# Interface swaps in an antibody Fv against plasmid stabilization protein

Target, plasmid stabilization protein: MEKDRFNEKFVCLSQENLKAEILSIEKHIPLFKNDIKKIKDKNILLRILWVMFEIEDDYTKGAMKKSDLRGIRTYKFYIDTIYYRLAYYAVEDKKDISIVFLSIEKREDIYDKLKIYFSKKKTLLKEIKKYGL

Starting Fv, with heavy (HC) and light (LC) chains each numbered sequentially: VH: EVQLVESGGGLVQPGGSLRLSCAASGFRRRIREIHWVRQAPGKGLEWVASIFTIISSTSYADSVKGRFTISADTSKNTAYLQMNSLRAEDTAVYYCARLRRTFSEYSDTPSSEYFDYWGQGTLVTVSS VL: DIQMTQSPSSLSASVGDRVTITCRASQSISSRLAWYQQKPGKAPKLLIYSASTLYSGVPSRFSGSRSGTDFTLTISSLQPEDFATYYCQQSYSDLFTFGQGTKVEIK

Computed backbone of the complex, before any changes:
């Protein structure tokens, strides 16, 4: 009932239109783009879009990581019975908020995924942190 | 400072037209969903129209359908209400408001929609 | 259209009183209801959303509840700044509707 009414507003959107909107909202790294490209379900894409809007409204909604990936936040959400995690970097500088979307992953430890990715792309990590501090 | 500011109200004869503007400033991101809500003198609130800018989806109250057109210019972070064929019963203070949606952790649908920012309104008087 | 019937249309109360305002929906709307406060010459201000969730910065003397299609706004101890008109608003359908309002006046 509720799902049908909400989805009726978006019935005209194609999978490709939803992906285009997701990728136009904010800065992101190639890992995030590739993660979005793999998703075929419009309902999952629509939920991700709304989660990204929630994060842009309040970047503190995601839990902050403390280790060598400090500054990265993850926001958990369900779709049906499956947990998803959306990782992003967010920092506030003089009332300006910089957000970079990093990755989305099911039930896997997204932190380990990011550690592997950034071990091979340290220059990119430095650029992301430059927008933060 | 975060603000919504309406403009374009005034006195108009029945059958006439007016164009209202709702300019958003101080928001970190472009406004995604703007609504118009009106209040006739001494009366309650009446929802009028909405636009969801991402997909250009519009909705209208039956009382204004066919006469009013809502639109947005996202580059100016501004929404518009074109009001045609105006009637005496359209006399009201017109507010624009930003809609927020919440989601349940266990549901794909919003659990509630609410207006968290409102403009101060612009008066439209339709009188011969 | 989903109609929202507010009661009472007005009430008089003293500072410190417990005030209860009711909205009834013409059909099930789940918990998709918000409460607003409006003072003369001012835009409405959000108090409660999702039937019972207090908006940030709103005093804890305000609360909301739901029983079926009946929704209640309660002010536990009325303060001088609470004399205003209160509106409920359903968001279950795309055609949002407001209750007709409840004016709370100084006794």
């Amino acid at each position: 009932m509720e799902k049908d009414r909400f989805n009726e507003k978006f019935v005209c959107l194609s999978q490709e239109n939803l992906k285009a909107e997701i990728l136009s909202i904010e800065k992101h790294i190639p890992l995030f783009k590739n993660d979005i490209k793999k998703i075929k379900d419009k309902n999952i894409l629509l939920r991700i879009l709304w989660v990204m809007f929630e994060i842009e409204d309040d970047y503190t909604k995601g839990a902050m990581k403390k280790s060598d990936l400090r500054g990265i936040r993850t926001y958990k959400f369900y779709i049906d019975t499956i947990y998803y995690r959306l990782a992003y970097y967010a920092v506030e500088d003089k009332k300006d908020i910089s957000i970079v979307f990093l990755s989305i992953e099911k039930r896997e430890d997204i932190y380990d995924k990011l550690k592997i990715y950034f071990s091979k792309k340290k220059t990119l990590l430095k650029e992301i942190k430059k927008y933060g501090l | 400072e975060v603000q919504l500011v309406e403009s374009g109200g005034g006195l108009v004869q029945p059958g006439g037209s007016l164009r209202l503007s709702c300019a958003a400033s101080g928001f970190r991101r472009r406004i995604r969903e703007i609504h118009w809500v009106r209040q006739a003198p001494g009366k309650g609130l009446e929802w009028v129209a909405s636009i969801f800018t991402i997909i250009s989806s519009t909705s209208y109250a039956d009382s204004v359908k066919g006469r009013f057109t809502i639109s947005a210019d996202t580059s100016k972070n501004t929404a518009y209400l074109q009001m045609n064929s105006l009637r005496a019963e359209d006399t009201a203070v017109y507010y624009c408001a930003r809609l927020r949606r919440t989601f349940s952790e266990y549901s794909d649908t919003p659990s509630s929609e609410y207006f968290d920012y409102w403009g101060q309104g612009t008066l439209v008087t339709v009188s011969s | 259209d989903i109609q929202m019937t507010q009661s009472p249309s007005s009430l008089s109360a003293s500072v410190g009183d417990r005030v209860t305002i009711t909205c009834r929906a013409s059909q099930s709307i789940s918990s998709r209801l918000a409460w607003y406060q409006q003072k003369p010459g001012k835009a409405p201000k959000l108090l409660i959303y999702s039937a019972s969730t207090l908006y940030s910065g709103v005093p804890s003397r305000f609360s909301g509840s739901r029983s079926g299609t009946d929704f209640t706004l309660t002010i536990s101890s009325l303060q001088p700044e609470d004399f205003a008109t209160y509106y409920c608003q359903q968001s279950y359908s795309d055609l949002f509707t407001f209750g007709q309002g409840t004016k709370v006046e100084i006794k």

All structures and effects on binding here were computed rather than measured, and reflect how a structure prediction model judged the interface.

## Trial 1: LC Tyr92 to Glu

LC Tyr92, in CDR-L3, rested against target Arg5. The swap to Glu was predicted to be harmless but no help, and the starting design remained the parent sequence. Glu92 formed a salt bridge with target Lys3 and a backbone hydrogen bond to Arg5, but also sat near target Glu2. Attraction and repulsion may have roughly cancelled on this stretch of mixed charge.

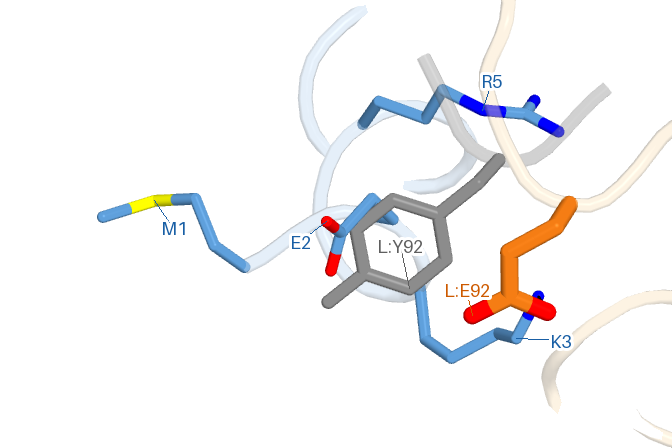
LC Tyr92 to Glu beside target Glu2, Lys3 and Arg5, with the old side chain gray, the new one orange and target residues blue. The close-ups each come from a single predicted structure, whose polar contacts are dashed; some don't hold up in repeat predictions, and the text doesn't count them.

## Trial 2: HC Ser104 to Trp and HC Thr109 to Ile

In CDR-H3, Ser104 made a backbone hydrogen bond to target Arg47, and Thr109 lay against target Glu2 and Lys3. The double swap scored below the parent sequence and was dropped. The model could not place the variant reliably. Larger hydrophobic side chains may have suited these charged neighbors poorly, but neither swap was isolated.

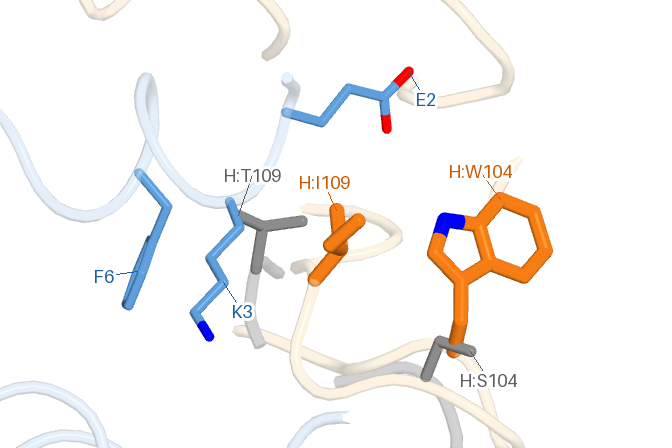
HC Ser104 to Trp and HC Thr109 to Ile, with target Glu2, Lys3 and Phe6.

## Trial 3: HC Phe52 to Asn and HC Phe103 to Pro

Phe52 in CDR-H2 touched target Phe10 and Trp50, while Phe103 in CDR-H3 touched target Arg47 and Trp50. With both replaced, the Fv was far less likely to bind, by the model, and the parent sequence stood. No dependable complex emerged. Removing both rings from around Trp50 was a plausible cause, and proline could also have distorted the loop.

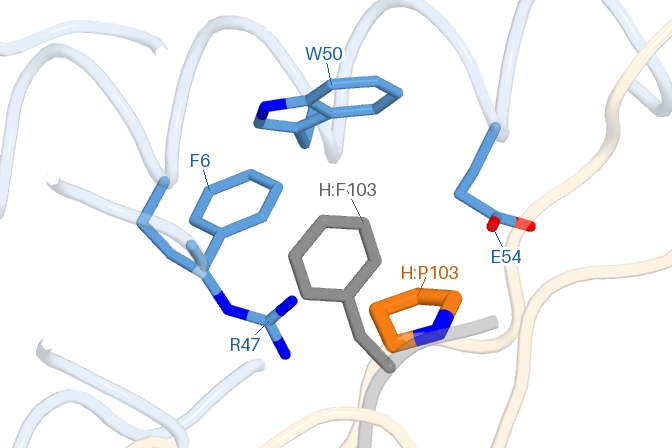
HC Phe103 to Pro, overlaid on the parent pose, with target Phe6, Arg47, Trp50 and Glu54.

## Trial 4: HC Tyr106 to Met and HC Asp108 to Leu

In CDR-H3, Tyr106 leaned on target Tyr78, and Asp108 formed a salt bridge with target Lys3 while lying near the like-charged Asp80. The pair was predicted to be harmful and was not kept. Its placement was uncertain. Giving up the aromatic contact and the charge pair may have cost more than any relief from Asp80.

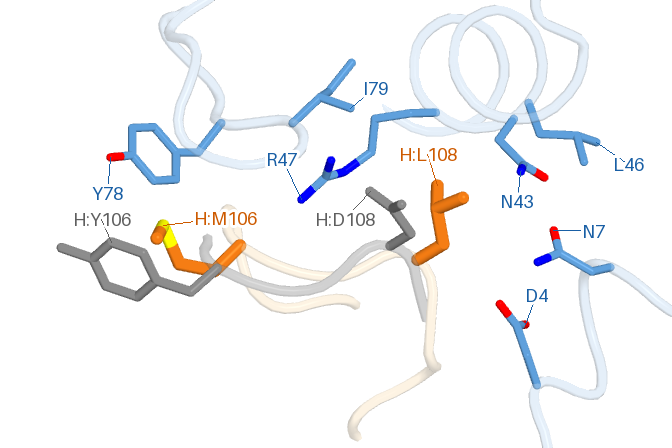
HC Tyr106 to Met and HC Asp108 to Leu, with target Asp4, Asn7, Arg47 and Tyr78.

## Trial 5: HC Ser107 to Leu and HC Thr109 to Asp

Ser107 in CDR-H3 only grazed target Arg47, and Thr109 contacted target Glu2 and Lys3. This variant scored far below the parent sequence and was discarded. There were no trustworthy contacts to explain it. Leu107 might have crowded the loop, or Asp109 might have been repelled by target Glu2.

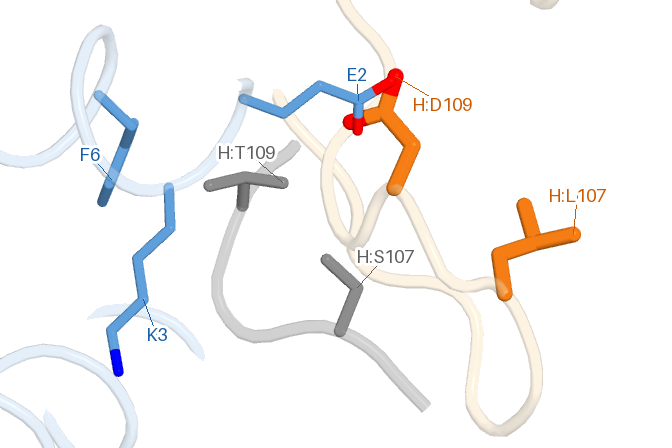
HC Ser107 to Leu and HC Thr109 to Asp, overlaid on the parent pose, with target Glu2, Lys3 and Phe6.

## Trial 6: LC Arg32 to Tyr

LC Arg32, in CDR-L1, made only glancing contact with target Glu2. Tyr was predicted to be helpful and entered the parent sequence. It settled against target Lys3, probably because a ring can lie along a lysine's hydrocarbon stem without bringing a second positive charge.

Contacts also shifted elsewhere. HC Arg29 and HC Arg98 gained salt bridges to target Asp57, while those from HC Arg29 to target Glu26 and from HC Asp108 to target Lys3 disappeared. Some of the benefit may therefore have been indirect.

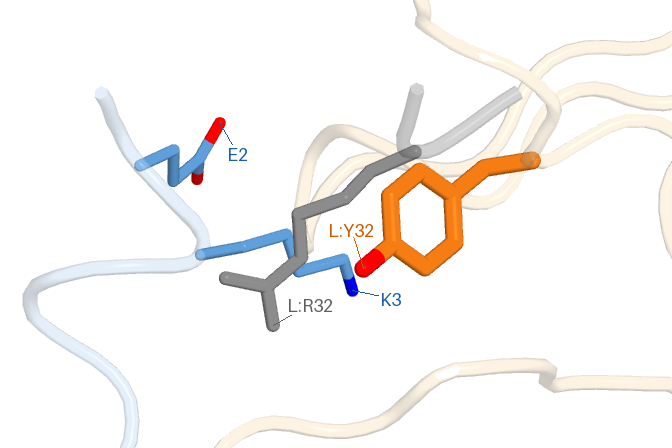
LC Arg32 to Tyr beside target Glu2 and Lys3.

## Trial 7: HC Thr109 to Phe

In the new parent sequence, HC Thr109 sat against target Lys3 and Asp4. Phe made binding less likely, by the model, and was not adopted. The ring contacted target Glu2 and Lys3. Over in CDR-H1, HC Arg28 lost its salt bridge to target Glu26, its hydrogen bond to the Ile97 backbone and its contact with Ile99. In this background, the added bulk may have shifted the Fv at the expense of CDR-H1.

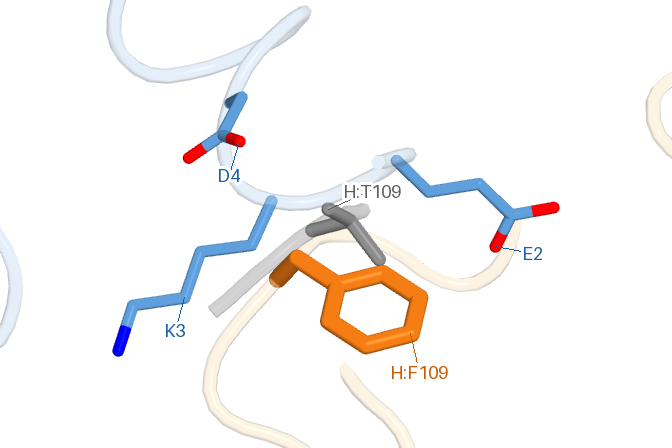
HC Thr109 to Phe beside target Glu2, Lys3 and Asp4.

## Trial 8: HC Ser104 to Asp and HC Thr109 to Phe

HC Ser104 had its backbone hydrogen bond to target Arg47, and HC Thr109 touched target Lys3 and Asp4. The combination scored below the parent sequence, which was retained. Asp104 hardly reached Arg47, so the opposite charges yielded no salt bridge, and Phe109 again met target Glu2 and Lys3. HC Arg98 also lost its bridge to target Asp57. Since Phe109 alone had already been unfavorable, the drop could not be pinned on Asp104.

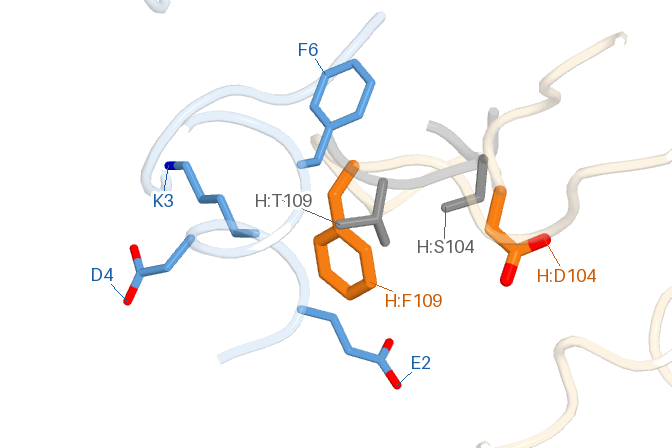
HC Ser104 to Asp and HC Thr109 to Phe, with target Glu2, Lys3, Asp4 and Phe6.

## Trial 9: HC Phe52 to Trp and LC Tyr32 to Glu

HC Phe52 nestled against target Phe10 and Trp50, and LC Tyr32 against target Lys3. These swaps were predicted to be very harmful and were dropped. The model found no convincing arrangement. Trp may have been too large for the aromatic patch, and Glu removed the ring that had helped in trial 6, although their shares could not be separated.

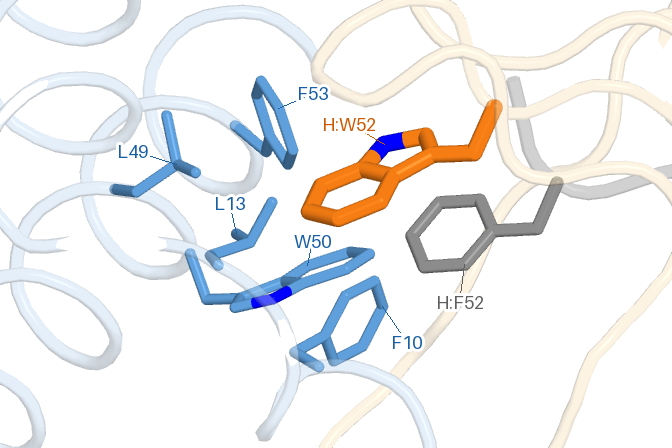
HC Phe52 to Trp among target Phe10, Leu13, Trp50 and Phe53.

## Trial 10: HC Arg28 to Tyr and HC Phe103 to Asp

HC Arg28 paired with target Glu26, hydrogen bonded to the Ile97 backbone and lay along Ile97 and Ile99. HC Phe103 contacted target Phe6, Trp50 and Glu54. The variant fell far below the parent sequence and was set aside, with no reliable structure to inspect. Tyr could not have kept the salt bridge, and Asp would have put a negative charge beside aromatic rings and Glu54. Either could have accounted for the loss.

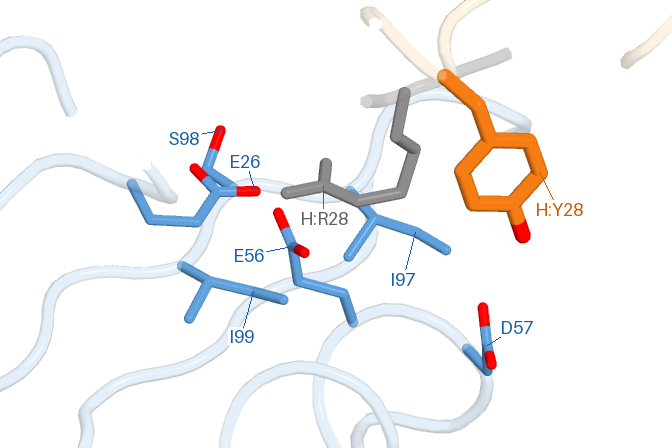
HC Arg28 to Tyr, overlaid on the parent pose, with target Glu26, Glu56, Ile97 and Ile99.

## Trial 11: HC Arg32 to Asp and HC Ser107 to Ala

HC Arg32, in CDR-H1, touched target Phe53 and formed salt bridges with Glu56 and Asp57. HC Ser107 made a backbone hydrogen bond to target Arg47. By the model, the variant was more likely to bind, and both swaps joined the parent sequence.

Asp32 still touched Phe53, and Ala107 kept the backbone bond, which needed no hydroxyl. HC Arg28 picked up a salt bridge to target Glu56, and HC Arg29 gained contact with Phe53. Reversing a charge in this arginine-rich loop may have eased internal repulsion and let its neighbors settle, but Ala107 could also have contributed.

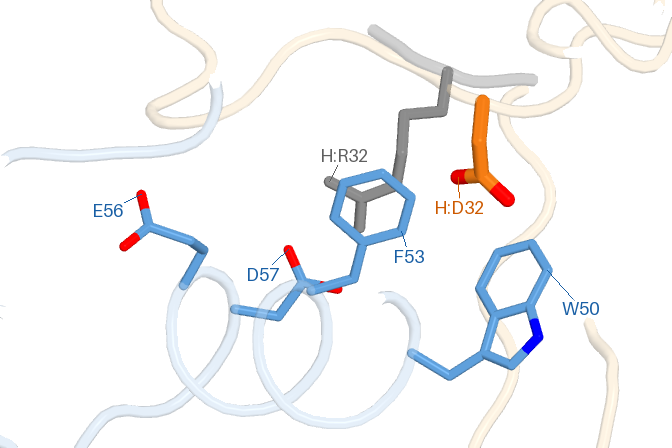
HC Arg32 to Asp beside target Trp50, Phe53, Glu56 and Asp57.

## Trial 12: HC Arg29 to Gly and HC Phe52 to Asn

HC Arg29 lay against target Phe53 and Glu56 and paired with Asp57, while HC Phe52 met target Phe6, Phe10 and Trp50. The model judged the swaps strongly harmful, leaving the parent sequence unchanged. The variant could not be positioned with confidence. Gly would have removed the salt bridge and loosened CDR-H1, and Asn would have covered less of the aromatic patch. This trial alone could not distinguish those effects.

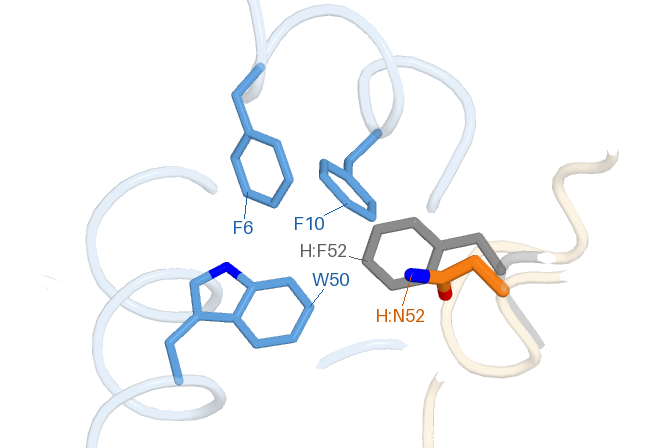
HC Phe52 to Asn, overlaid on the parent pose, with target Phe6, Phe10 and Trp50.

## Trial 13: HC Phe52 to Asn and HC Thr109 to Phe

HC Phe52 contacted target Phe6, Phe10 and Trp50, and HC Thr109 now rested on target Asp4 and Phe6. This pair scored above the parent sequence and was carried forward. Asn52 touched only Phe10, whereas Phe109 spanned Lys3, Asp4 and Phe6.

The ring had not reached Phe6 in trials 7 and 8, so the trial 11 swaps may have brought an aromatic partner within range. Whether Asn52 helped or was merely tolerated remained open. Its acceptance here suggested that the accompanying swaps drove the losses in trial 12 and, less certainly, trial 3.

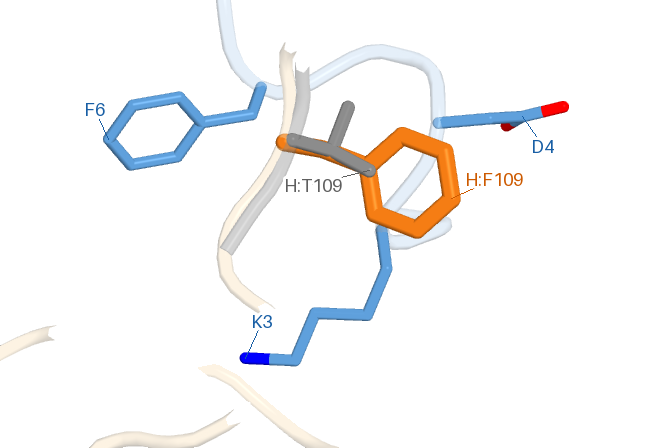
HC Thr109 to Phe beside target Lys3, Asp4 and Phe6.

## Trial 14: HC Arg28 to Tyr and HC Pro110 to Tyr

HC Arg28 bridged target Glu26 and Glu56 and lay along Ile97 and Ile99, while Pro110 in CDR-H3 touched target Phe6. With Tyr at both sites, modelled binding became far less likely, and neither was kept. No credible complex was produced. The shared swap with trial 10 pointed toward a need for Arg28, though losing proline's restraint on CDR-H3 may also have mattered.

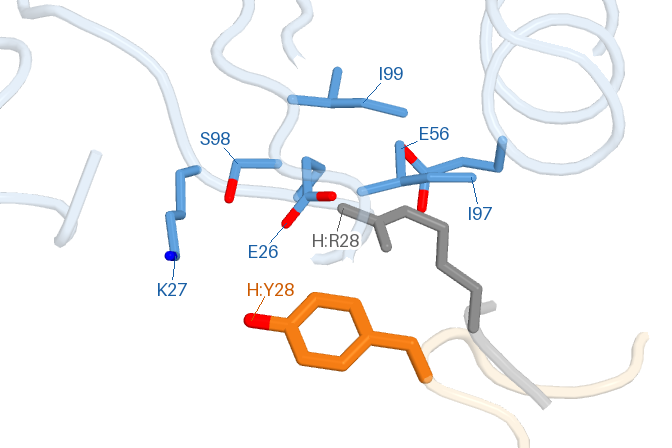
HC Arg28 to Tyr, overlaid on the parent pose, with target Glu26, Lys27, Glu56, Ile97 and Ile99.

## Trial 15: HC Arg29 to Gly and LC Asp94 to Tyr

HC Arg29 touched target Phe53 and Glu56 and formed a salt bridge with Asp57. LC Asp94, in CDR-L3, paired with target Lys9. The variant scored far below the parent sequence and was rejected. Its contacts were too uncertain to read. Each swap removed a charge pair, and the similar result in trial 12 cast suspicion on Gly29 without isolating it.

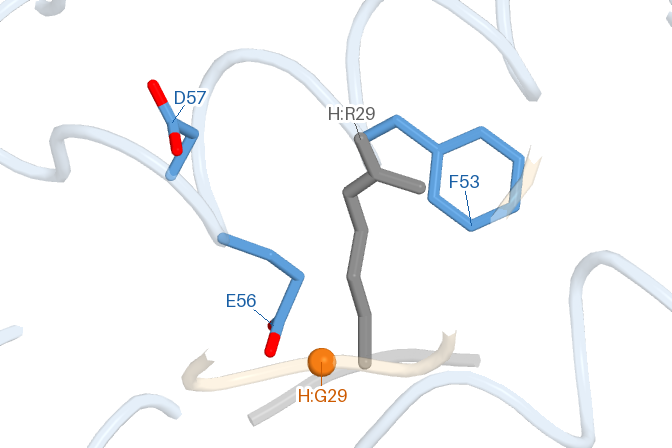
HC Arg29 to Gly beside target Phe53, Glu56 and Asp57.

## The final design

The best design came from trial 13 and carried LC Arg32 to Tyr, HC Arg32 to Asp, HC Phe52 to Asn, HC Ser107 to Ala and HC Thr109 to Phe. It scored far above the start, with a confidently predicted interface.

Final sequence: VH: EVQLVESGGGLVQPGGSLRLSCAASGFRRRIDEIHWVRQAPGKGLEWVASINTIISSTSYADSVKGRFTISADTSKNTAYLQMNSLRAEDTAVYYCARLRRTFSEYADFPSSEYFDYWGQGTLVTVSS VL: DIQMTQSPSSLSASVGDRVTITCRASQSISSYLAWYQQKPGKAPKLLIYSASTLYSGVPSRFSGSRSGTDFTLTISSLQPEDFATYYCQQSYSDLFTFGQGTKVEIK

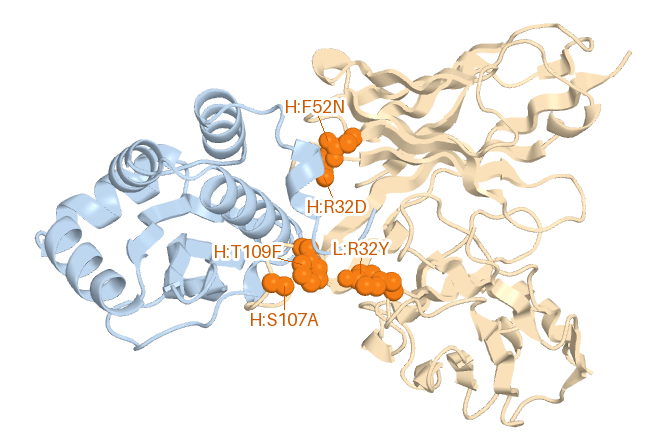
The final complex, with the target pale blue, the binder pale orange and side chains that differ from the start as orange spheres.

## What the predictions favored

At the target's acidic patch of Glu26, Glu56 and Asp57, the predictions favored long, positive side chains, supplied by HC Arg28, Arg29, Arg98 and Arg100. Positive charge was not needed everywhere, since HC Asp32 was favored together with HC Ala107.

The target's hydrophobic face of Phe6, Phe10, Leu13, Trp50 and Phe53 took nonpolar partners in HC Ile54, Ile55, Phe103 and Pro110. HC Phe109 was favored only in the later background, alongside the small, polar HC Asn52, where its ring reached Phe6. At the edges, aromatic LC Tyr32 met target Lys3, the only gain traced to a single swap. HC Tyr106 met target Tyr78, LC Asp94 paired with target Lys9, and small residues at HC 104 and 107 made backbone bonds to target Arg47.

The predictions argued against replacing HC Arg28 with Tyr or HC Arg29 with Gly, putting Pro or Asp at HC 103, and adding bulk at HC 104 or 107. Each of those warnings rested on paired swaps, so each remained an inference about the individual position.